The target is an NRDE family protein from a Bacteroidia bacterium.

Target sequence: MCTVTYVPLKSNSYILTQNRDEGYNRPHALSPKIYNQEGSSLLYPKDPVGNGTWMATSDNGLSACLLNGAFEKHKRNLPYDKSRGLILLDLFAYGNVPDFISDYKLNNIEPFTIIAIDKRNGGFEIAWDENILHSNKFSLDQHQIWSSSTLYSLSQKKERHQWYKDKIALGEMKHWDNAMQFHLQSNNNTENAILMKREHVGTVSVTSVKLSDETTEMKYLDLQNKEEIKVNLNTAVLNK

Starting nanobody, numbered sequentially along the chain: EVQLVESGGGLVQAGGSLRLSCVASGILIEFFTMAWYRQPPGNERDWVATIGLKKIEYADSVKGRFTVSRDNAKNTLYLQMNSLEPEDTATYYCWDNMFEIWGQGTLVTVSS

Co-folded model of the target and the binder:
């Protein structure tokens, strides 16, 4: 996993979109459903291997997604104590990104990056490198793009940044359909395209969340199961 | 922004054939469920056919006469209409499921 884009919209609304780049032999994901917790509802697709997810949104103004790896490609030192997809769900159980950063204990966890957008506290890039949990805030007023350090070289990451920048310059990214379609772009070099195809790994799904004042909506395109899912949560109305 | 542009409508005699086209931009139709709808004069919009990711479905009134297809290289959806009847007179619309965008429509008139 993956390529992530953040598109700011008016009135603190946004679009957050992610490709799931995964091994073709991994058991297929479960389509997005609403899962109820104490005090909130979560909307996410489920990875049956670890019972976690790679992208979720809640009815309380939190959206987050997971990228494999931190800053560079790492050697896997199996076994790990907990799946990274369950760590992402634990973030939602905290319900407060600053508290998760300060209090969450990590030991023997594979490197990851979480992009979290917390309506109350802002945008966070959180990276675990096996030793230190790094956190940086990012501007919710600016377009952002991230890509996995385990799948993409520095030059491939720069290409993705440029492709996104070109689409922004054309005024296209503010529409949900265009923001999601960016994640389906291909070219003659499919091993490096946004819609990535390699011998053993490739894009298996696209997940997109739009948060507005009244609703949080998810659109999910599963390229393996050939499914289109649209699900809404009522948000903001209860929080405002 | 998704845009869907229909064409190929016109006047045809009963028993005749037409092929409608829907050229898409801002959406890669190969990844999405697409459909044709029609609106007879003075009536509401009716579903005609769906071309999905797994299957193709038709309204009972057009089964065996109409065929939906797509050309992914041209990003174009087609509706082949055969054995046309006066009751097929309508404005025909292209529609995408994921983003729920409509085209502007193309008029088909079937004379007796």
């Amino acid at each position: 996993m993956c390529t992530v884009t953040y598109v700011p919209l008016k009135s603190n609304s946004y679009i957050l979109t992610q490709n799931r780049d995964e091994g073709y032999n991994r058991p297929h994901a479960l389509s997005p459903k609403i899962y109820n917790q104490e005090g909130s509802s979560l909307l996410y697709p489920k990875d049956p291997v670890g019972n976690g997810t790679w992208m979720a949104t809640s009815d309380n103004g939190l959206s987050a997604c997971l990228l494999n790896g931190a800053f560079e490609k790492h050697k896997r030192n199996l076994p790990y104590d907990k799946s990274r997809g369950l760590i992402l769900l634990d973030l939602f159980a905290y319900g407060n990104v600053p508290d998760f950063i300060s209090d969450y204990k990590l030991n023997n966890i594979e490197p990851f990056t979480i992009i979290a957008i917390d309506k109350r506290n802002g945008g966070f890039e959180i990276a675990w490198d096996e030793n230190i949990l790094h956190s940086n805030k990012f501007s919710l007023d600016q377009h952002q793009i991230w890509s996995s350090s385990t799948l993409y070289s520095l030059s491939q990451k720069k290409e993705r940044h440029q492709w996104y920048k070109d689409k922004i310059a054309l005024g296209e990214m503010k529409h949900w359909d265009n923001a999601m379609q960016f994640h389906l772009q291909s070219n003659n070099n499919t091993e490096n395209a946004i819609l990535m195809k390699r011998e053993h790994v490739g894009t298996v799904s696209v997940t997109s969340v739009k948060l507005s004042d009244e609703t949080t909506e998810m659109k999910y395109l599963d390229l393996q199961n050939k499914e289109e899912i649209k699900v809404n949560l009522n948000t903001a109305v209860l929080n405002k | 922004e998704v845009q869907l542009v229909e064409s190929g409508g016109g006047l045809v005699q009963a028993g005749g054939s037409l092929r409608l086209s829907c050229v898409a931009s801002g959406i890669l139709i190969e990844f999405f469920t697409m459909a044709w709808y029609r609106q007879p004069p003075g009536n509401e919009r009716d579903w005609v056919a769906t071309i999905g990711l797994k299957k193709i479905e038709y309204a009972d009134s057009v089964k065996g006469r109409f065929t939906v297809s797509r050309d992914n290289a041209k990003n174009t959806l087609y509706l082949q209409m055969n054995s046309l009847e006066p009751e097929d007179t309508a404005t025909y619309y292209c529609w995408d499921n994921m983003f729920e965008i409509w085209g502007q429509g193309t008029l088909v008139t079937v004379s007796s």

All structures and effects described here come from computation, not from experiment.

Q: What happens when the binder takes T33S in CDR1 and M98F in CDR3?

A: The variant is predicted to bind far worse than the starting design, which remains the current lead. Binder Thr33 hydrogen-bonds to target Glu228 through both backbone and side chain, while binder Met98 makes a backbone hydrogen bond to target Lys219 and rests against Lys219, Glu228 and Lys230. The variant cannot be placed reliably, and neither mutation can be blamed alone.

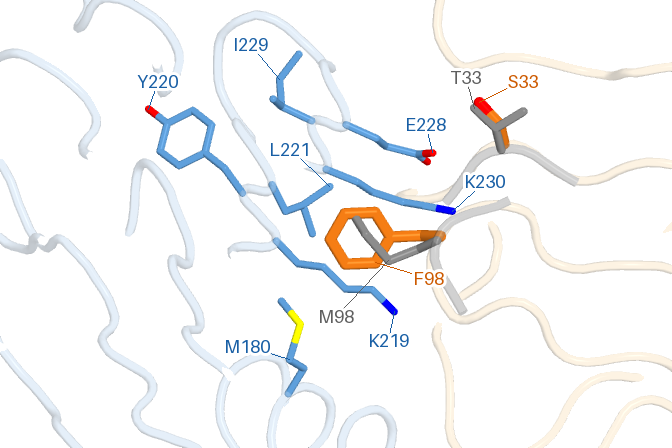
T33S and M98F near target Lys219, Glu228 and Lys230, with old side chains gray, new ones orange and target residues blue. In every panel, a dashed line is a polar contact in that particular model; only those that persist from model to model count as bonds in the text.

Q: How does T33W fare on its own?

A: By the model, it is much less likely to bind. Tryptophan replaces the small hydroxyl-bearing side chain that bonds to target Glu228 with a bulky ring system. No dependable pose emerges, so lost hydrogen bonding and crowding are only inferences.

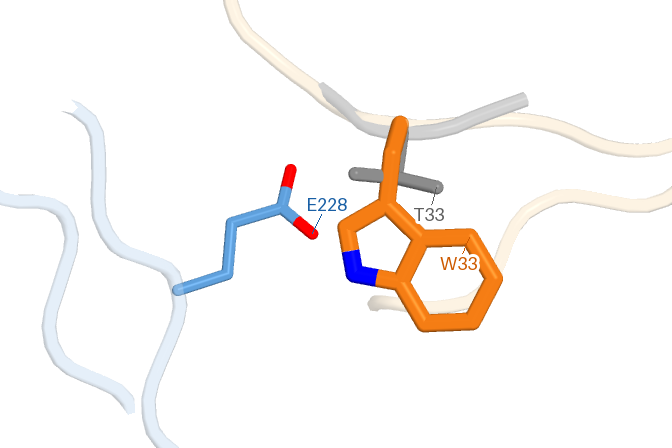
T33W overlaid on the earlier design's pose, beside target Glu228.

Q: What about F32R, next door in CDR1?

A: Predicted binding is far worse. Binder Phe32 lies against target Gln181, Leu184 and Leu221, a largely nonpolar patch. The new contacts are uncertain, but burying arginine's charge against leucines would probably be costly.

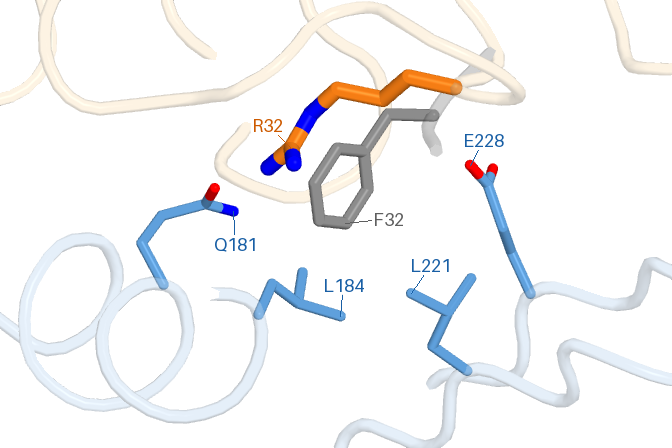
F32R superimposed on the earlier pose, with target Gln181, Leu184 and Leu221.

Q: What do T33R and M98D do together?

A: They make binding much less likely, by the model, and leave no trustworthy pose. Arginine near target Glu228 and aspartate near target Lys219 and Lys230 look complementary on paper. However, the binder gives up the Thr33 hydroxyl and the packing of Met98, which may matter more than matching charges.

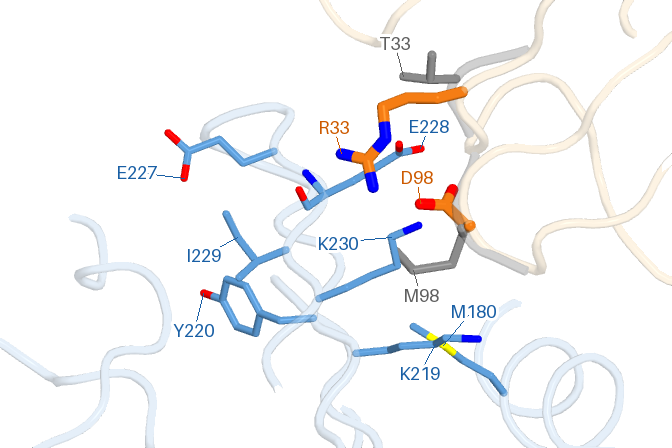
T33R and M98D laid onto the earlier pose, near target Lys219, Glu228 and Lys230.

Q: How does CDR3 respond to N97P?

A: This variant is predicted to bind far worse. Binder Asn97 hydrogen-bonds to target Glu228 and, through its backbone, to target Lys230. Proline has neither a polar side chain nor a backbone amide hydrogen, and it restricts loop shape. Any of these could matter, since the model settles on no clear arrangement.

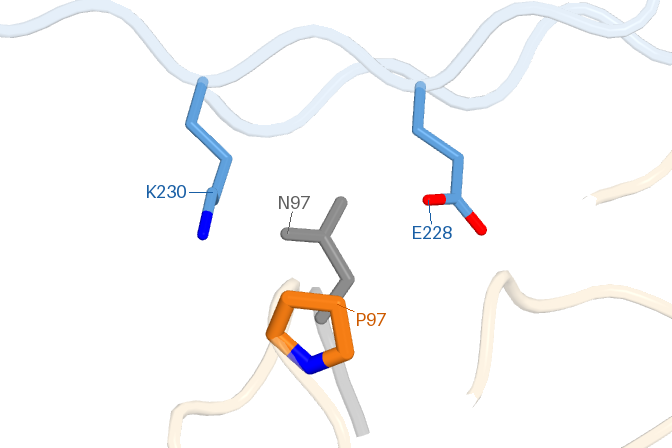
N97P overlaid on the earlier pose, with target Glu228 and Lys230.

Q: And N97W, at the same position?

A: It is predicted to bind better and becomes the current lead, so N97W is carried forward. Binder Trp97 loses asparagine's hydrogen bond to target Glu228 but keeps the backbone bond to Lys230, and it now packs against both residues. Elsewhere, binder Ile27 gains contact with target Gln181. Glutamate and lysine have hydrocarbon stems beneath their charged tips, and covering these with a broad ring plausibly outweighs the lost bond.

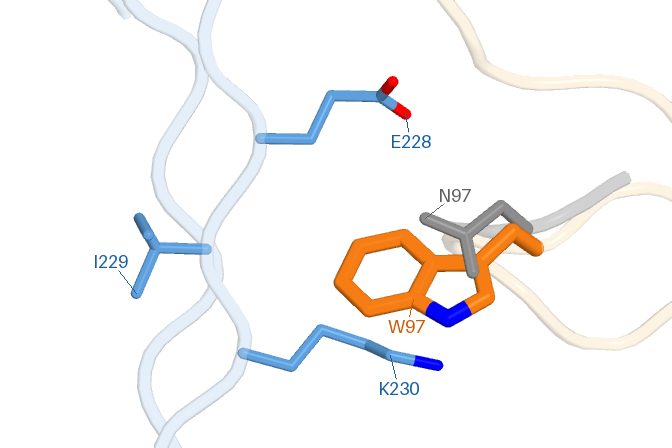
N97W beside target Glu228, Ile229 and Lys230.

Q: What does L28T do in CDR1?

A: The model makes it much less likely to bind than the current lead. Binder Leu28 touches target Leu184 and forms a backbone hydrogen bond to target Gln181. Shorter, polar and branched near the backbone, threonine may disturb that packing or the loop's shape, though there is no reliable pose to confirm it.

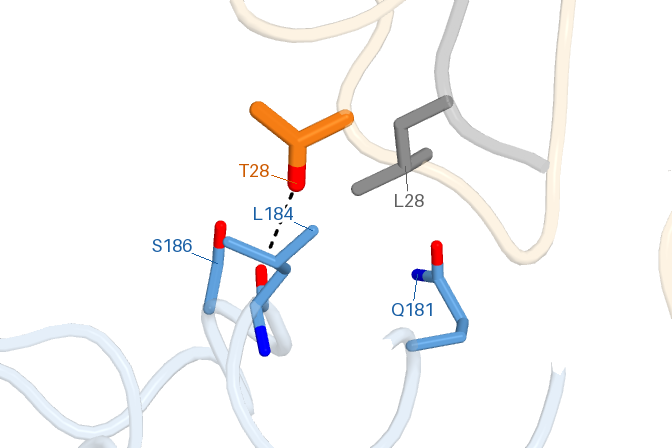
L28T with target Gln181, Leu184 and Ser186.

Q: What if CDR1 takes F31L and F32V?

A: The pair is predicted to bind far worse, with no convincing placement. Binder Phe31 nestles among target Leu184, Leu195, Leu221 and Leu223, and binder Phe32 shares part of that patch. Both replacements are nonpolar but smaller, suggesting that size or aromatic shape matters at one position at least.

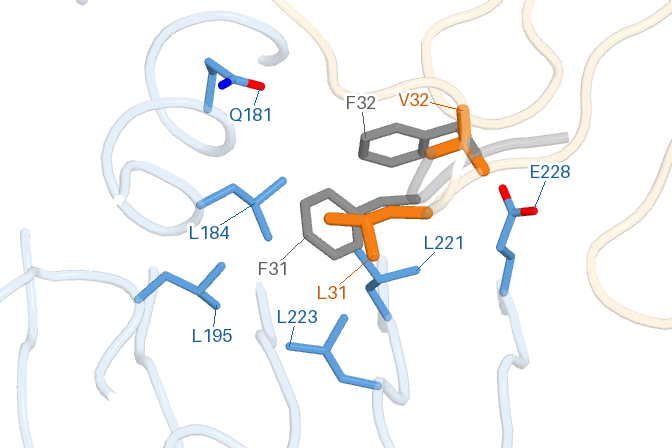
F31L and F32V near target Leu184, Leu195, Leu221 and Leu223.

Q: How do F31R in CDR1 and F99P in CDR3 turn out?

A: Binding becomes far less likely, by the model. Arginine brings charge to where binder Phe31 meets the target's leucines. Proline removes the ring that binder Phe99 sets against target Asp177, Met180 and Lys219. Either could be damaging, and the new contacts cannot be established.

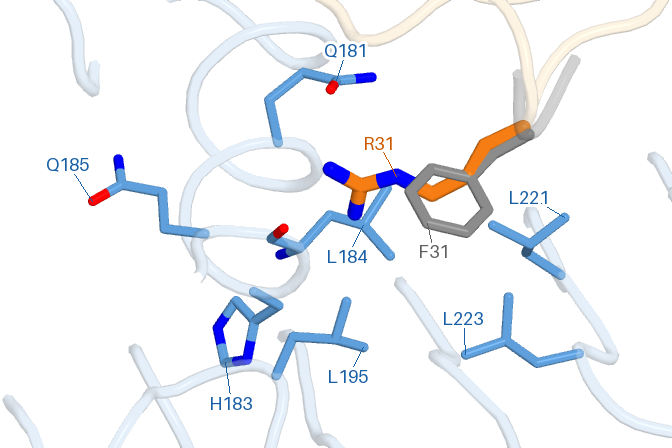
F31R superimposed on the earlier pose, among target Leu184, Leu195, Leu221 and Leu223.

Q: What comes of combining T33S with W97D?

A: The variant is predicted to bind much worse. Serine keeps a hydroxyl that might still reach target Glu228, but lacks threonine's methyl group. Aspartate removes the binder's ring from target Glu228 and Lys230 and could repel the glutamate. The pose is unresolved, and the two effects cannot be separated.

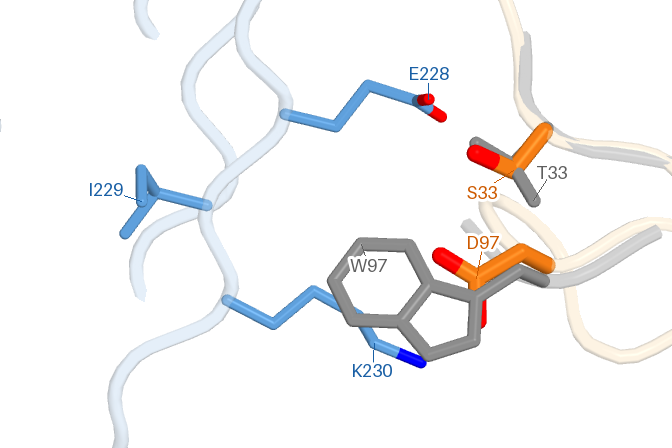
T33S and W97D laid onto the earlier pose, with target Glu228, Ile229 and Lys230.

Q: What about T33H with M98D?

A: By the model, this combination is far less likely to bind, and its position on the target is unclear. Histidine may be unable to reproduce threonine's bonding to target Glu228. Aspartate is probably a poor substitute for methionine along the stems of target Lys219, Glu228 and Lys230, although M98D is never tested alone.

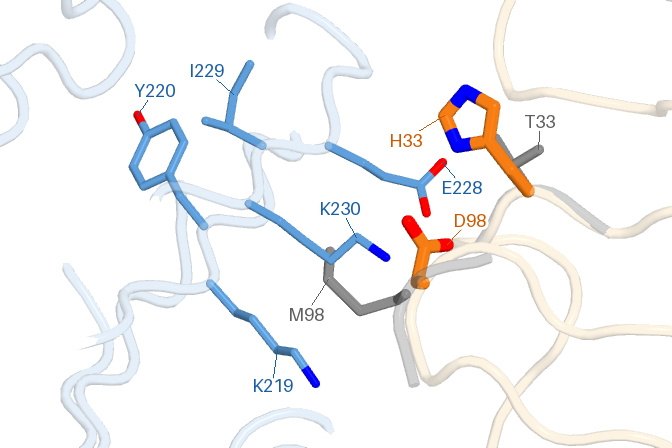
T33H and M98D overlaid on the earlier pose, near target Lys219, Glu228 and Lys230.

Q: What is the effect of F99L alone?

A: It is predicted to bind worse, so the current lead stands. Binder Leu99 still meets target Asp177 and Met180 but loses phenylalanine's contact with Lys219. Nearby, binder Glu1 and Val2 lose their backbone hydrogen bonds to target Asn178 and Asp177, respectively, and Val2 shifts its packing from Asp177 to target Gln181. Binder Gly26 gains a backbone bond to Gln181, and binder Ile101 now touches Asp177. These gains apparently do not make up for the losses.

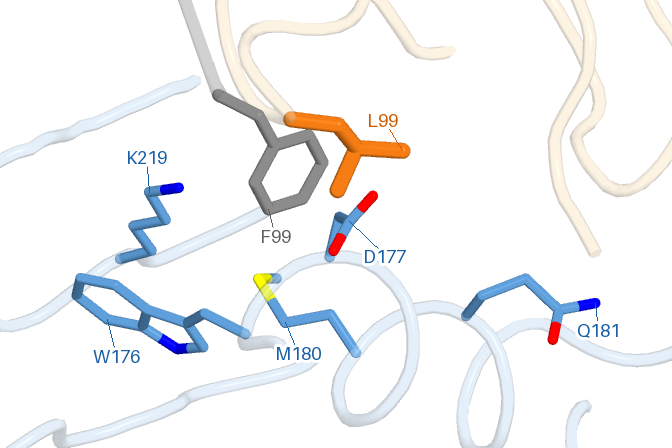
F99L with target Trp176, Asp177, Met180 and Lys219.

Q: How does L53I in CDR2 fare alongside F99Q?

A: Predicted binding is much worse, and no credible pose results. In the current lead, binder Leu53 leans on target Lys226 and Glu228. Isoleucine changes the branching there, while glutamine swaps the ring beside target Met180 for a polar amide. The F99L result casts suspicion on F99Q but does not clear L53I.

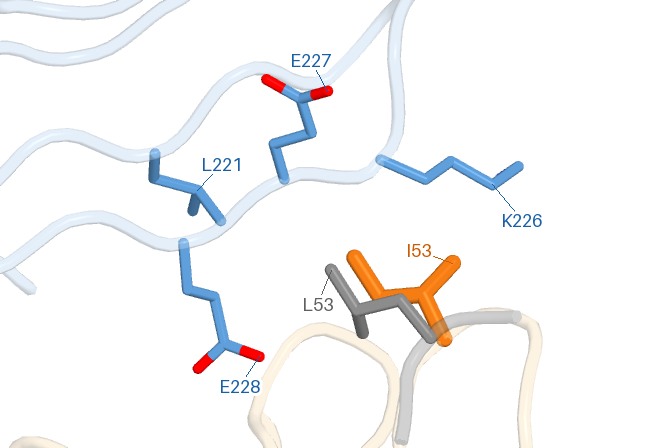
L53I superimposed on the earlier pose, beside target Lys226, Glu227 and Glu228.

Q: What happens with G26S in CDR1 and L53N in CDR2?

A: This variant is more likely to bind, by the model, and both mutations join N97W in the current lead. Binder Gly26 only grazes target Gln181, and Ser26 just brushes it and target Asn178. Binder Asn53 keeps leucine's contact with target Lys226 but drops Glu228. Elsewhere, binder Lys54 gains a salt bridge to target Glu227, and binder Trp97 reaches target Leu238 and Lys240. Packing is lost between binder Leu28 and target Leu184, and between binder Phe32 and target Gln181. A polar residue at position 53 may suit this charged stretch of the target, but neither mutation can be credited alone.

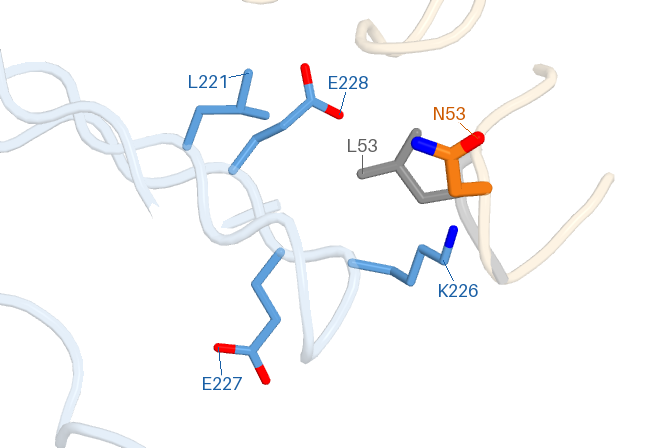
L53N beside target Lys226, Glu227 and Glu228.

Q: What do F31V and T33R do in CDR1?

A: The variant is predicted to bind far worse and is not kept. Valine offers less surface than binder Phe31 to target Leu184, Leu221 and Leu223, and arginine removes the hydroxyl bonded to target Glu228. Without a dependable pose, either explanation remains possible.

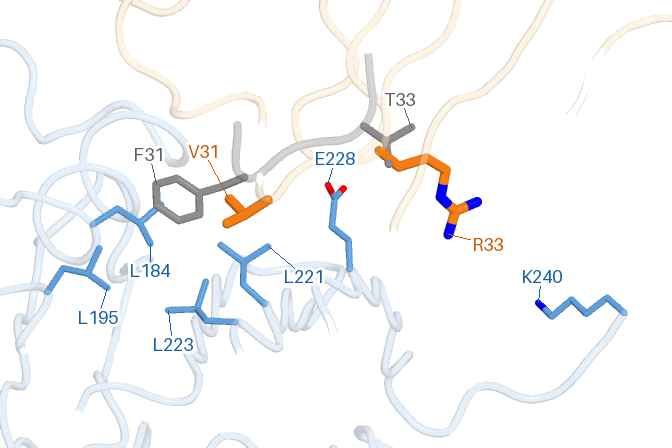
F31V and T33R with target Leu184, Leu221, Leu223 and Glu228.

Q: Which design is best overall?

A: The nanobody carrying G26S, L53N and N97W is predicted to bind far better than the starting design, with moderate confidence in its modelled interface.

Final sequence: EVQLVESGGGLVQAGGSLRLSCVASSILIEFFTMAWYRQPPGNERDWVATIGNKKIEYADSVKGRFTVSRDNAKNTLYLQMNSLEPEDTATYYCWDWMFEIWGQGTLVTVSS

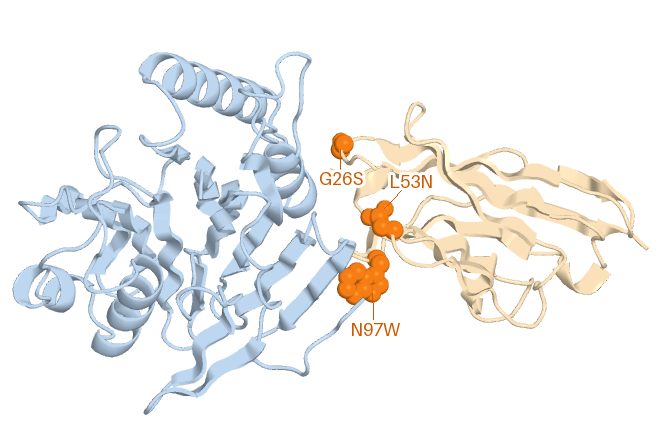
The whole final complex, with the target pale blue, the binder pale orange and its Ser26, Asn53 and Trp97 side chains as orange spheres.

Q: What does this target want from a binder?

A: The predictions favor aromatic rings at binder positions 31 and 32 against the target's leucine patch, Leu28 beside target Gln181, and Phe99 against target Asp177, Met180 and Lys219. Around target Glu228 and Lys230, they favor the binder's small, hydrogen-bonding Thr33, broad Trp97 and flexible, nonpolar Met98. Binder Lys54 and Glu100 supply salt bridges to target Glu227 and Lys230, though neither is varied, and polar Ser26 and Asn53 are supported only as a pair.

The predictions argue against charge at binder position 32, great bulk at 33, proline at 97, threonine at 28 and shrinking the aromatic side chains. Variants that trade existing packing and hydrogen bonds for seemingly complementary charges are also expected to bind worse.